# Mutations in a minibinder against a phage gp6-like head-tail connector protein

The target is a phage gp6-like head-tail connector protein from bacteria.

Target sequence: MDELLKEFKARMKIYHSSEDDNLKMILAASKEEIQSLVGMFDLTEYPRGKELIFERGRYAYNDQLEYFYPNFQESILNISIDLMSAGEDNGN

Starting binder sequence: RKITREEFSDAAYSAFDDVEIKYGIDEDTLDSIIENLVDKLFELFGDDDDDDEDEISEENYEKAKKMVKIARARLRRLLERQRALQ

Backbone model:
Amino acid sequence: MDELLKEFKARMKIYHSSEDDNLKMILAASKEEIQSLVGMFDLTEYPRGKELIFERGRYAYNDQLEYFYPNFQESILNISIDLMSAGEDNGN
Amino acid sequence: RKITREEFSDAAYSAFDDVEIKYGIDEDTLDSIIENLVDKLFELFGDDDDDDEDEISEENYEKAKKMVKIARARLRRLLERQRALQ
């Protein structure tokens, strides 16, 4: 989480620590939501999934979360399909 | 017998029709999603023969249908989240 927060702050150009607790909450909610939608994945192994986590976090931070889903619904579903196909051998 | 890409694509569009009607998803976005889904499933389950690359066996068609149902359920979940945030 701390490394994920560091990357997120760099992407957002946030150079102070006063919002770190809020940003961690946003990132945790984003990670849980994205993985519930597309399936579990390793953030270091699947950059497209990590990008979704960051983008949802950015939309949430800017109080624009209602626009994230229509803007990213195709990407989310495509990633979900990719993760399903990768897990075919594991689940049947 | 084998199922052609066109037959499967038609079935996939039909399976997603109730989602489009209920949630009013943008038609171009839904078309892109379904096209990518069909492409991926034929890449996974397609026949190795050059001339029959756009066909899948009936056995693999049943596997592909299960994945379409999962994708449909996930799209429904996404659209429900969108409505909840309005």

All structures and outcomes described here are computed from models of the binding interface, not measured.

## Helices 2 and 3 along the target's helical face

In round 1, I70T is predicted to leave binding essentially unchanged. Ile70, in binder helix 3, rests against target Met84, and the smaller, more polar threonine keeps that contact. The full bulk of isoleucine appears unnecessary here. The starting design remains the baseline.

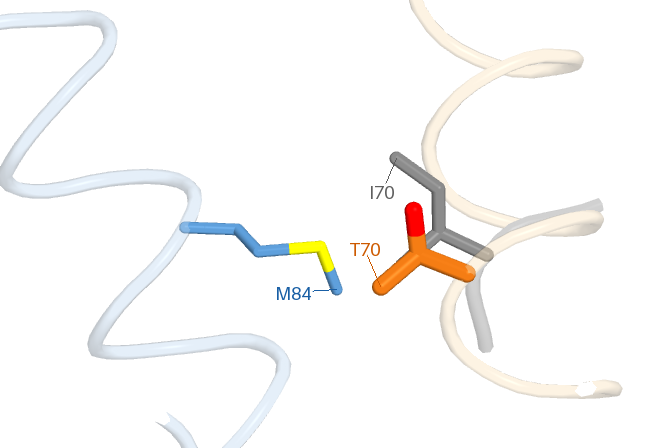
I70T beside target Met84, with the old side chain in gray, the new one in orange and the target in blue. The close-ups each come from a single predicted structure, whose polar contacts are dashed; the text follows the consensus of the predictions, so the two can differ.

Round 2 combines A71Y/R74L in helix 3 and is computed to be neutral, so neither mutation is kept. Binder Arg74 hydrogen bonds to target Ser80 and the Val38 backbone, whereas leucine makes nonpolar contacts with target Leu37, Ile76 and Leu77. Tyrosine replaces a scarcely engaged alanine and reaches target Leu77 and Ile81. The added hydrophobic contact may offset the lost hydrogen bonds.

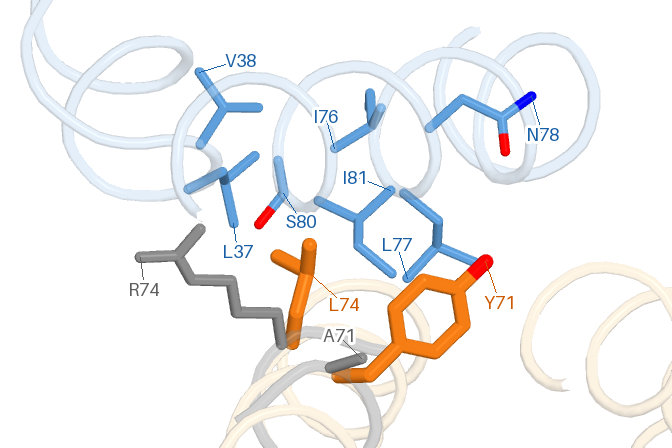
A71Y/R74L among target Leu37, Val38, Ile76, Leu77, Ser80 and Ile81.

T29L, in round 3, is predicted to improve binding and enters the baseline. Thr29 in binder helix 2 only grazes target Gln73 and Glu74, while leucine lies against both. Although these target residues have polar tips, their methylene groups offer a surface that a longer aliphatic side chain can cover. Leucine's greater preference for helices may also contribute.

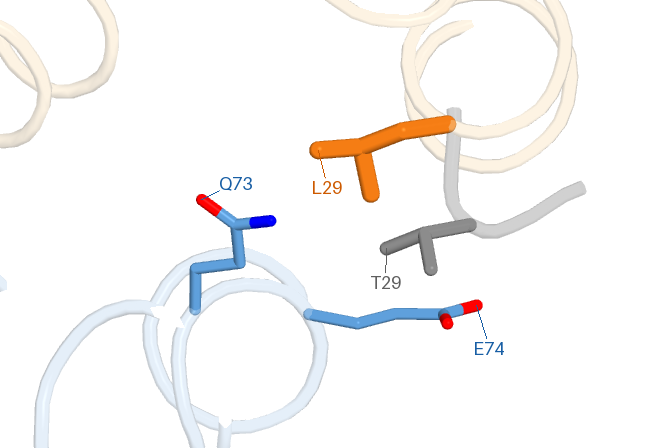
T29L next to target Gln73 and Glu74.

Round 4 introduces L78F, which is predicted to impair binding and is discarded. Leu78 of binder helix 3 sits among target Leu37, Tyr69, Gln73 and Leu77. Phenylalanine keeps these neighbors and adds target Ile76, but binder Arg74 loses its packing against target Val38. The rigid ring may fit this largely hydrophobic site less well, even though it touches more of it.

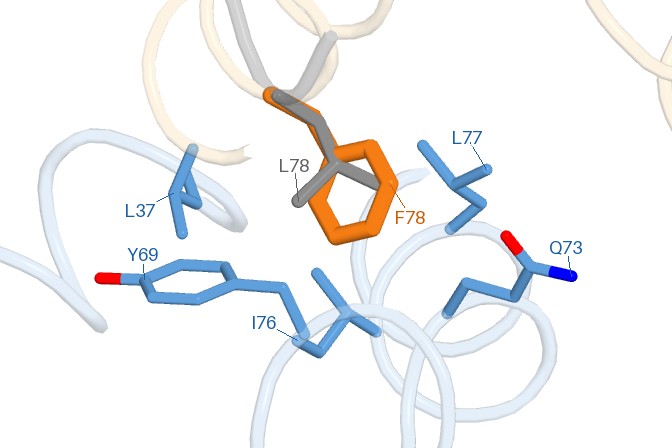
L78F surrounded by target Leu37, Tyr69, Gln73, Ile76 and Leu77.

In round 5, K40I is computed to be unfavorable, and the baseline keeps its lysine. Lys40 in binder helix 2 lies against target Ile81, presumably through the aliphatic part of its side chain. The prediction gives no reliable placement for the isoleucine variant, so its contacts cannot explain the result.

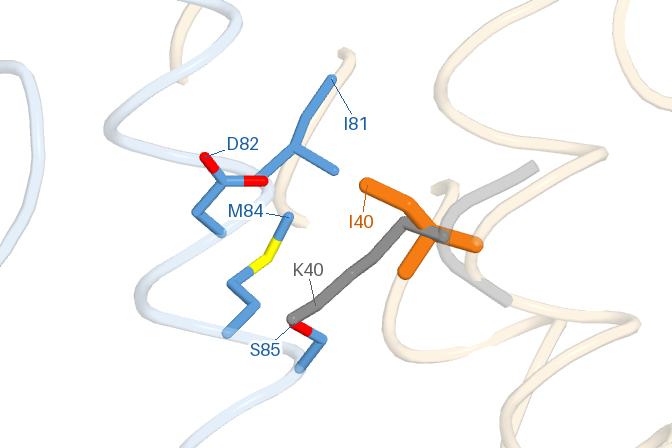
K40I near target Ile81, Asp82, Met84 and Ser85.

Q82M is predicted to strengthen binding in round 6 and is carried forward. Near the end of binder helix 3, Gln82 contacts target Tyr69, and methionine extends this contact to target Pro70 and Gln73. A flexible, nonpolar side chain plausibly suits the tyrosine and proline rings better than an amide does. Elsewhere, target Met84 gains contact with binder Leu37 and loses it with binder Ile70.

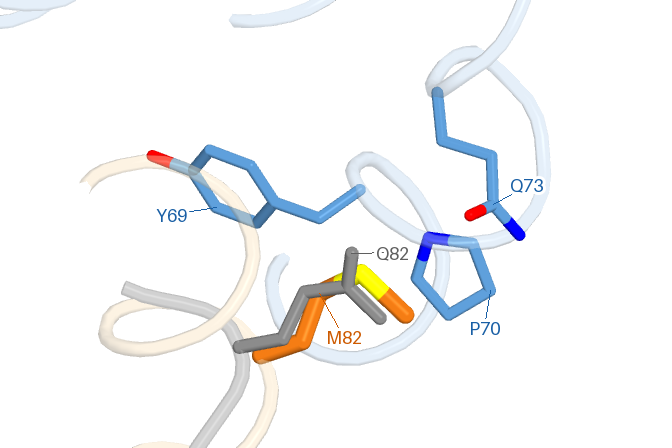
Q82M with target Tyr69, Pro70 and Gln73.

## Around target Gln73, Leu77 and Ser80

Round 7 pairs I25L/L29F, a combination predicted to weaken binding. Binder Ile25, in a loop, brushes target Gln73, while Leu25 has no persistent contact. In helix 2, Phe29 retains target Gln73 and Glu74 and also reaches Leu77, and polar contacts appear elsewhere. These gains do not explain the decline, which cannot be assigned to either mutation alone. Both are dropped.

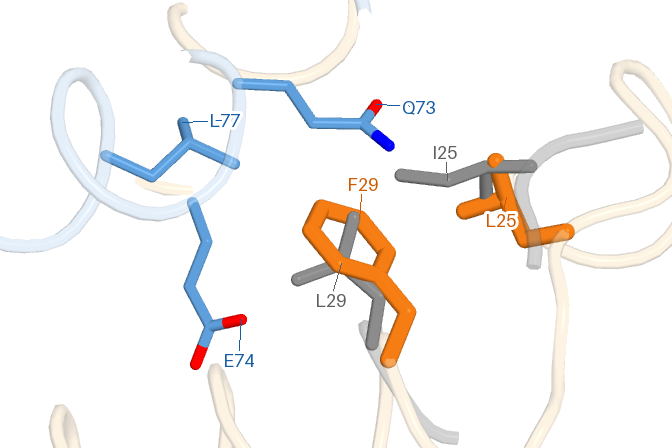
I25L/L29F alongside target Gln73, Glu74 and Leu77.

In round 8, R74Q is computed to be strongly unfavorable and is rejected. Binder Arg74 lies against target Leu37 and Val38 while hydrogen bonding to the Val38 backbone and to Ser80. The shorter glutamine makes only a hydrogen bond to the target Leu37 backbone. Arginine thus seems to bridge two segments of the target, and glutamine gives up that bridge without the hydrophobic contacts that may have compensated in A71Y/R74L.

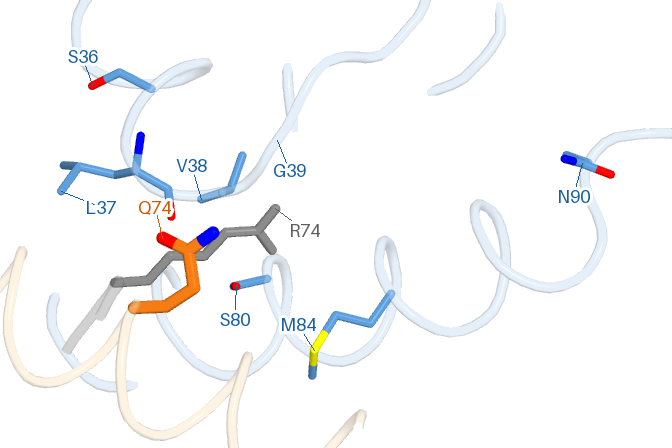
R74Q with target Ser36, Leu37, Val38, Gly39 and Ser80.

L29F/L75H, in round 9, is predicted to impair binding severely, and the baseline stands. Binder Phe29 makes the same contacts as in round 7. In helix 3, His75 still touches target Leu77, as Leu75 does, but places a polar ring against a hydrophobic side chain. That mismatch could account for the larger decline, although neither mutation is tested alone.

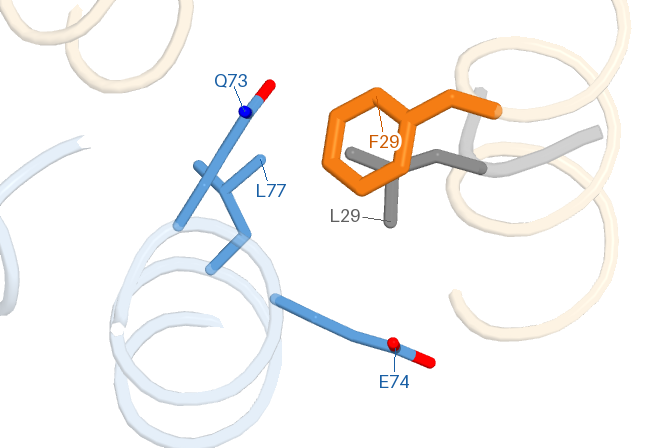
L29F, from the L29F/L75H pair, beside target Gln73, Glu74 and Leu77.

Round 10 tests L79F, which is computed to be favorable and joins the baseline. Leu79 in binder helix 3 has no stable contact with the target, and phenylalanine only skims target Gln73. A hydrogen bond also appears between binder Ser32 and target Glu74. These small changes do not clearly explain the gain, which may be indirect.

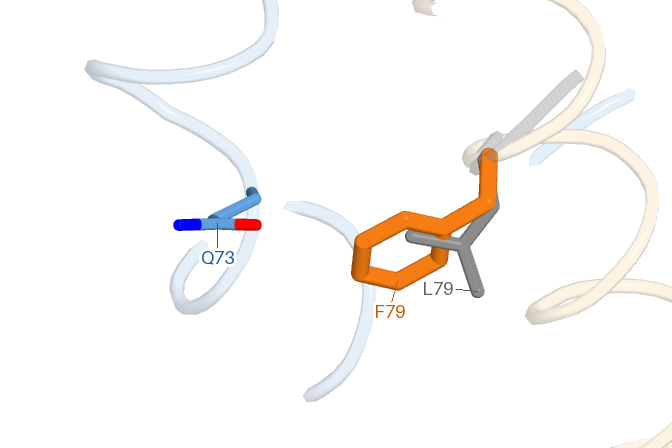
L79F near target Gln73.

In round 11, I33K is predicted to weaken binding greatly and is not retained. Ile33 of binder helix 2 rests on target Leu77. Lysine touches target Leu77, Asn78 and Ile81, forms a salt bridge with Glu74 and hydrogen bonds to Asn78, while binder Ser32 loses its bond to target Glu74. The likely cost is burying a charge beside hydrophobic residues, where the new polar contacts may not repay the loss of surrounding water.

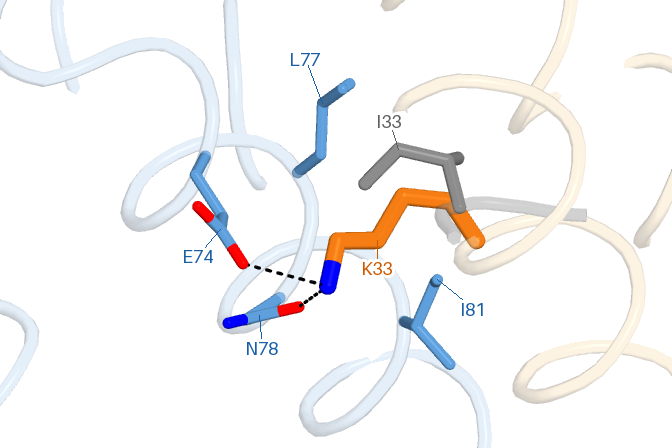
I33K among target Glu74, Leu77, Asn78 and Ile81.

## The patches at target Tyr69 and Leu77 to Asp82

M82W is computed to be unfavorable in round 12, so methionine stays. Tryptophan preserves the contacts with target Tyr69 and Pro70 and adds a hydrogen bond to the Glu66 backbone. At the far end of the interface, however, binder Leu44 loses target Ala86. Taken with round 6, this suggests that the site favors a nonpolar side chain of moderate size, and that a bulky ring may shift the binder.

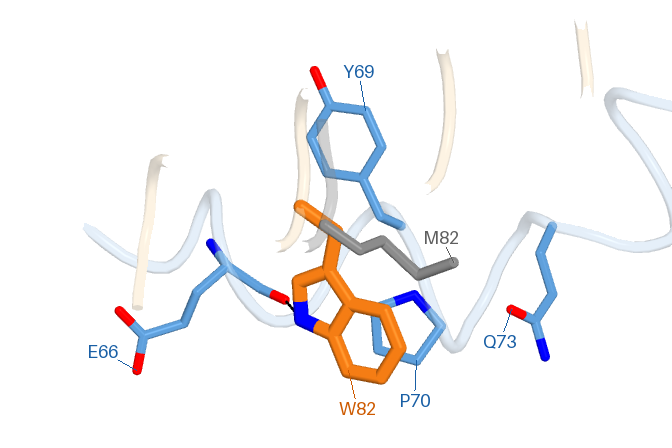
M82W with target Glu66, Tyr69, Pro70 and Gln73.

Round 13 brings L75F, which is predicted to impair binding and is set aside. Both side chains contact target Leu77. With phenylalanine, binder Ala71, Leu78 and Phe79 gain contacts, but binder Arg74 no longer lies against target Leu37. Since histidine here also belongs to an unfavorable variant, a ring may suit this position less well than leucine, whatever its polarity.

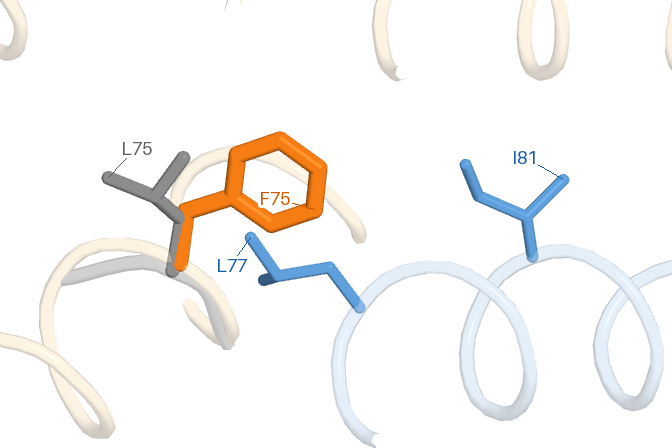
L75F next to target Leu77 and Ile81.

In round 14, N36K/R81I is predicted to improve binding, and both mutations pass into the baseline. In binder helix 2, Asn36 hydrogen bonds to target Asn78; lysine instead runs along target Asn78 and Ile81 and forms a salt bridge with Asp82. In helix 3, replacing Arg81 with isoleucine removes a salt bridge with target Glu33, keeps packing against Glu33 and Tyr69, and adds target Leu37. The new charge pair, the added hydrophobic contact or both could be responsible.

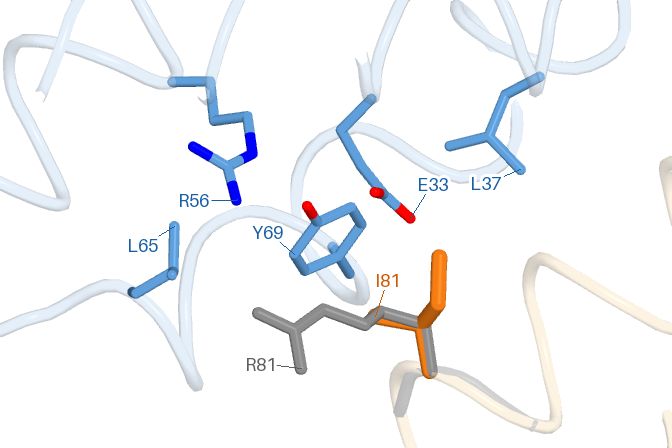
R81I, from the N36K/R81I pair, with target Glu33, Leu37, Arg56, Leu65 and Tyr69.

## The interface rim and the binder scaffold

Q86Y, in round 15, is predicted to weaken binding and is left out. Gln86, the binder's C-terminal residue, makes a glancing contact with target Glu66, whereas tyrosine finds no consistent partner. An aromatic ring left exposed may offer little here, but so small a change in contacts leaves the cause uncertain.

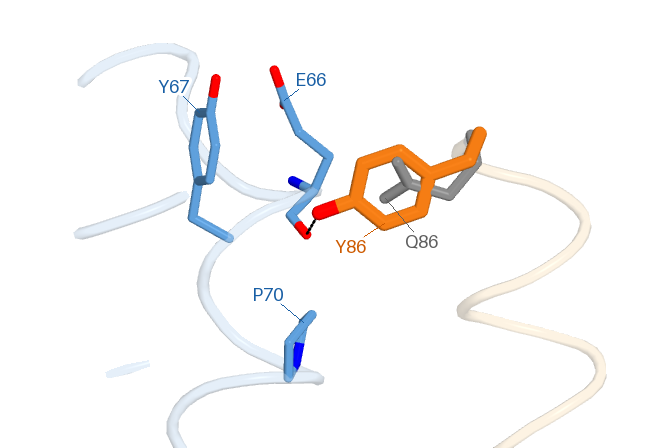
Q86Y near target Glu66, Tyr67 and Pro70.

Round 16, with S57T, is computed to be neutral, and the baseline is unchanged. Position 57 lies in a binder strand away from the interface, and neither serine nor threonine engages the target. Little effect is expected from such a conservative exchange at this distance.

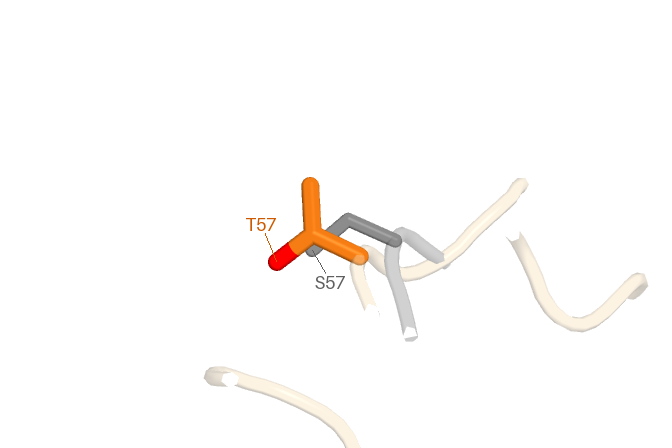
S57T, with no target residue close enough to be drawn.

In round 17, A71T is predicted to have no appreciable effect on binding and is not adopted. Binder Ala71 is just within reach of target Met84, and threonine touches target Ile81 and Met84 only lightly. There appears to be room for a slightly larger side chain, but threonine makes no substantial contact of its own.

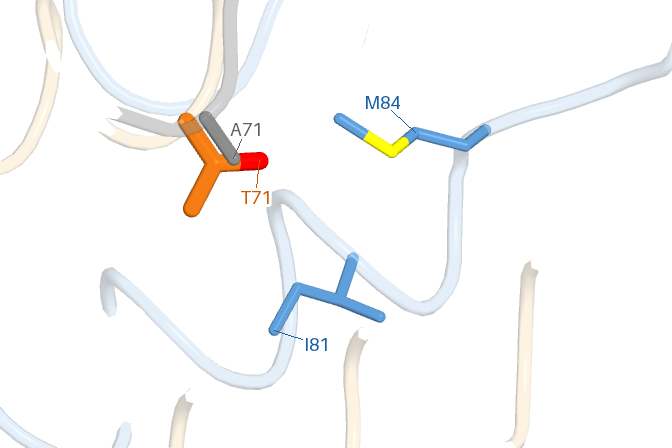
A71T beside target Ile81 and Met84.

F45G/D51N is computed to be unfavorable in round 18, and neither mutation is kept. Phe45 in binder helix 2 contacts target Ala86, an interaction that glycine loses, while loop position 51 has no lasting target contact in either form. Binder Leu37 and Lys40 also lose target Met84, and Lys40 loses its hydrogen bond to the target Asp82 backbone. Glycine may loosen this end of the helix, though a contribution from D51N cannot be excluded.

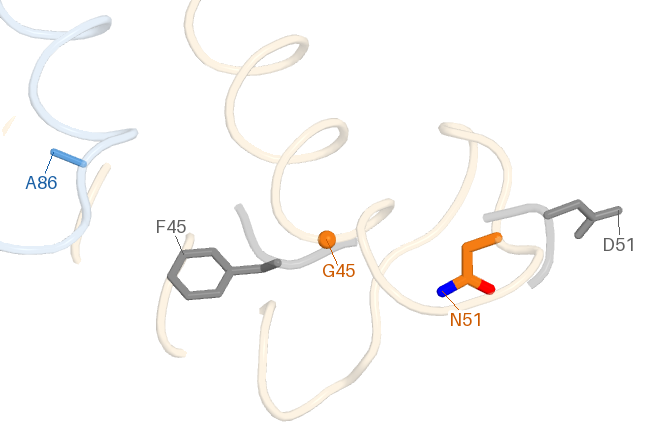
F45G/D51N with target Ala86.

In round 19, R77K is predicted to leave binding about the same, and arginine is retained. Arg77 of binder helix 3 forms a salt bridge with target Glu33, hydrogen bonds to Ser36 and rests against Leu37. Lysine keeps the Ser36 and Leu37 interactions without the salt bridge, which suggests that this charge pair contributes little.

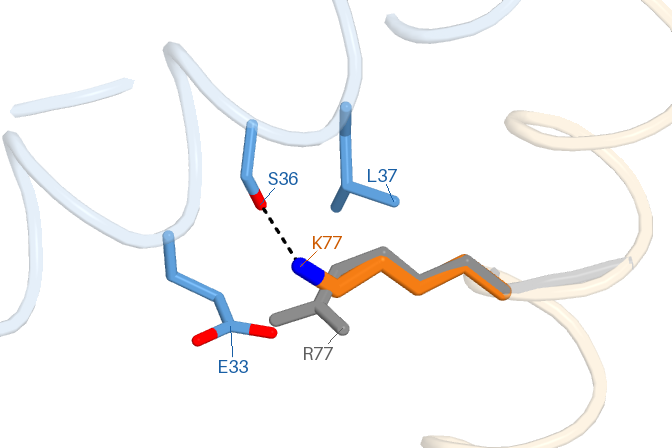
R77K next to target Glu33, Ser36 and Leu37.

## The interface as a whole

The best design carries T29L/N36K/L79F/R81I/Q82M. It is predicted to bind far better than the starting design, and its interface is modelled with confidence.

Final binder sequence: RKITREEFSDAAYSAFDDVEIKYGIDEDLLDSIIEKLVDKLFELFGDDDDDDEDEISEENYEKAKKMVKIARARLRRLFEIMRALQ

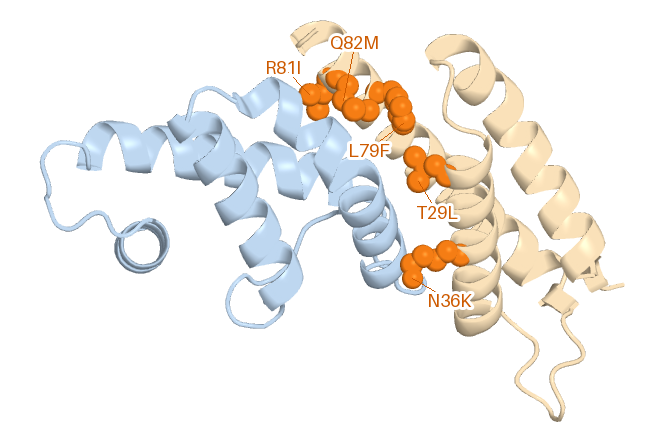
The final complex, with the target in pale blue, the binder in pale orange and the side chains that differ from the start as orange spheres.

The predictions favor two binder helices that cover the target's hydrophobic surface at Leu37, Tyr69, Leu77, Ile81 and Met84, mainly with aliphatic side chains. At the center, binder Ile33, Leu75 and Leu78 surround target Leu77. Binder Leu29 covers target Gln73 and Glu74, and the flexible, nonpolar Met82 suits target Tyr69 and Pro70. Phenylalanine is favored at peripheral position 79, for reasons the contacts leave open.

Among polar residues, the predictions favor long side chains that both pack and bond. Binder Arg74 links the target's Val38 backbone to Ser80, and Lys40 lies along target Ile81 and Met84 while bonding to the Asp82 backbone. Binder Lys36, which pairs with target Asp82, and binder Ile81, which meets target Leu37 and Tyr69, are supported only as a combination. Binder positions 57, 70, 71 and 77 tolerate the modest changes tried.

The predictions disfavor a charge at binder position 33, larger rings at 75, 78 and 82, glutamine at 74, isoleucine at 40 and tyrosine at 86. Phe29 and Gly45 also merit caution, although each appears only in paired mutations. Several unfavorable variants gain contacts, so matching a side chain's size and polarity to its site appears to matter more than adding interactions.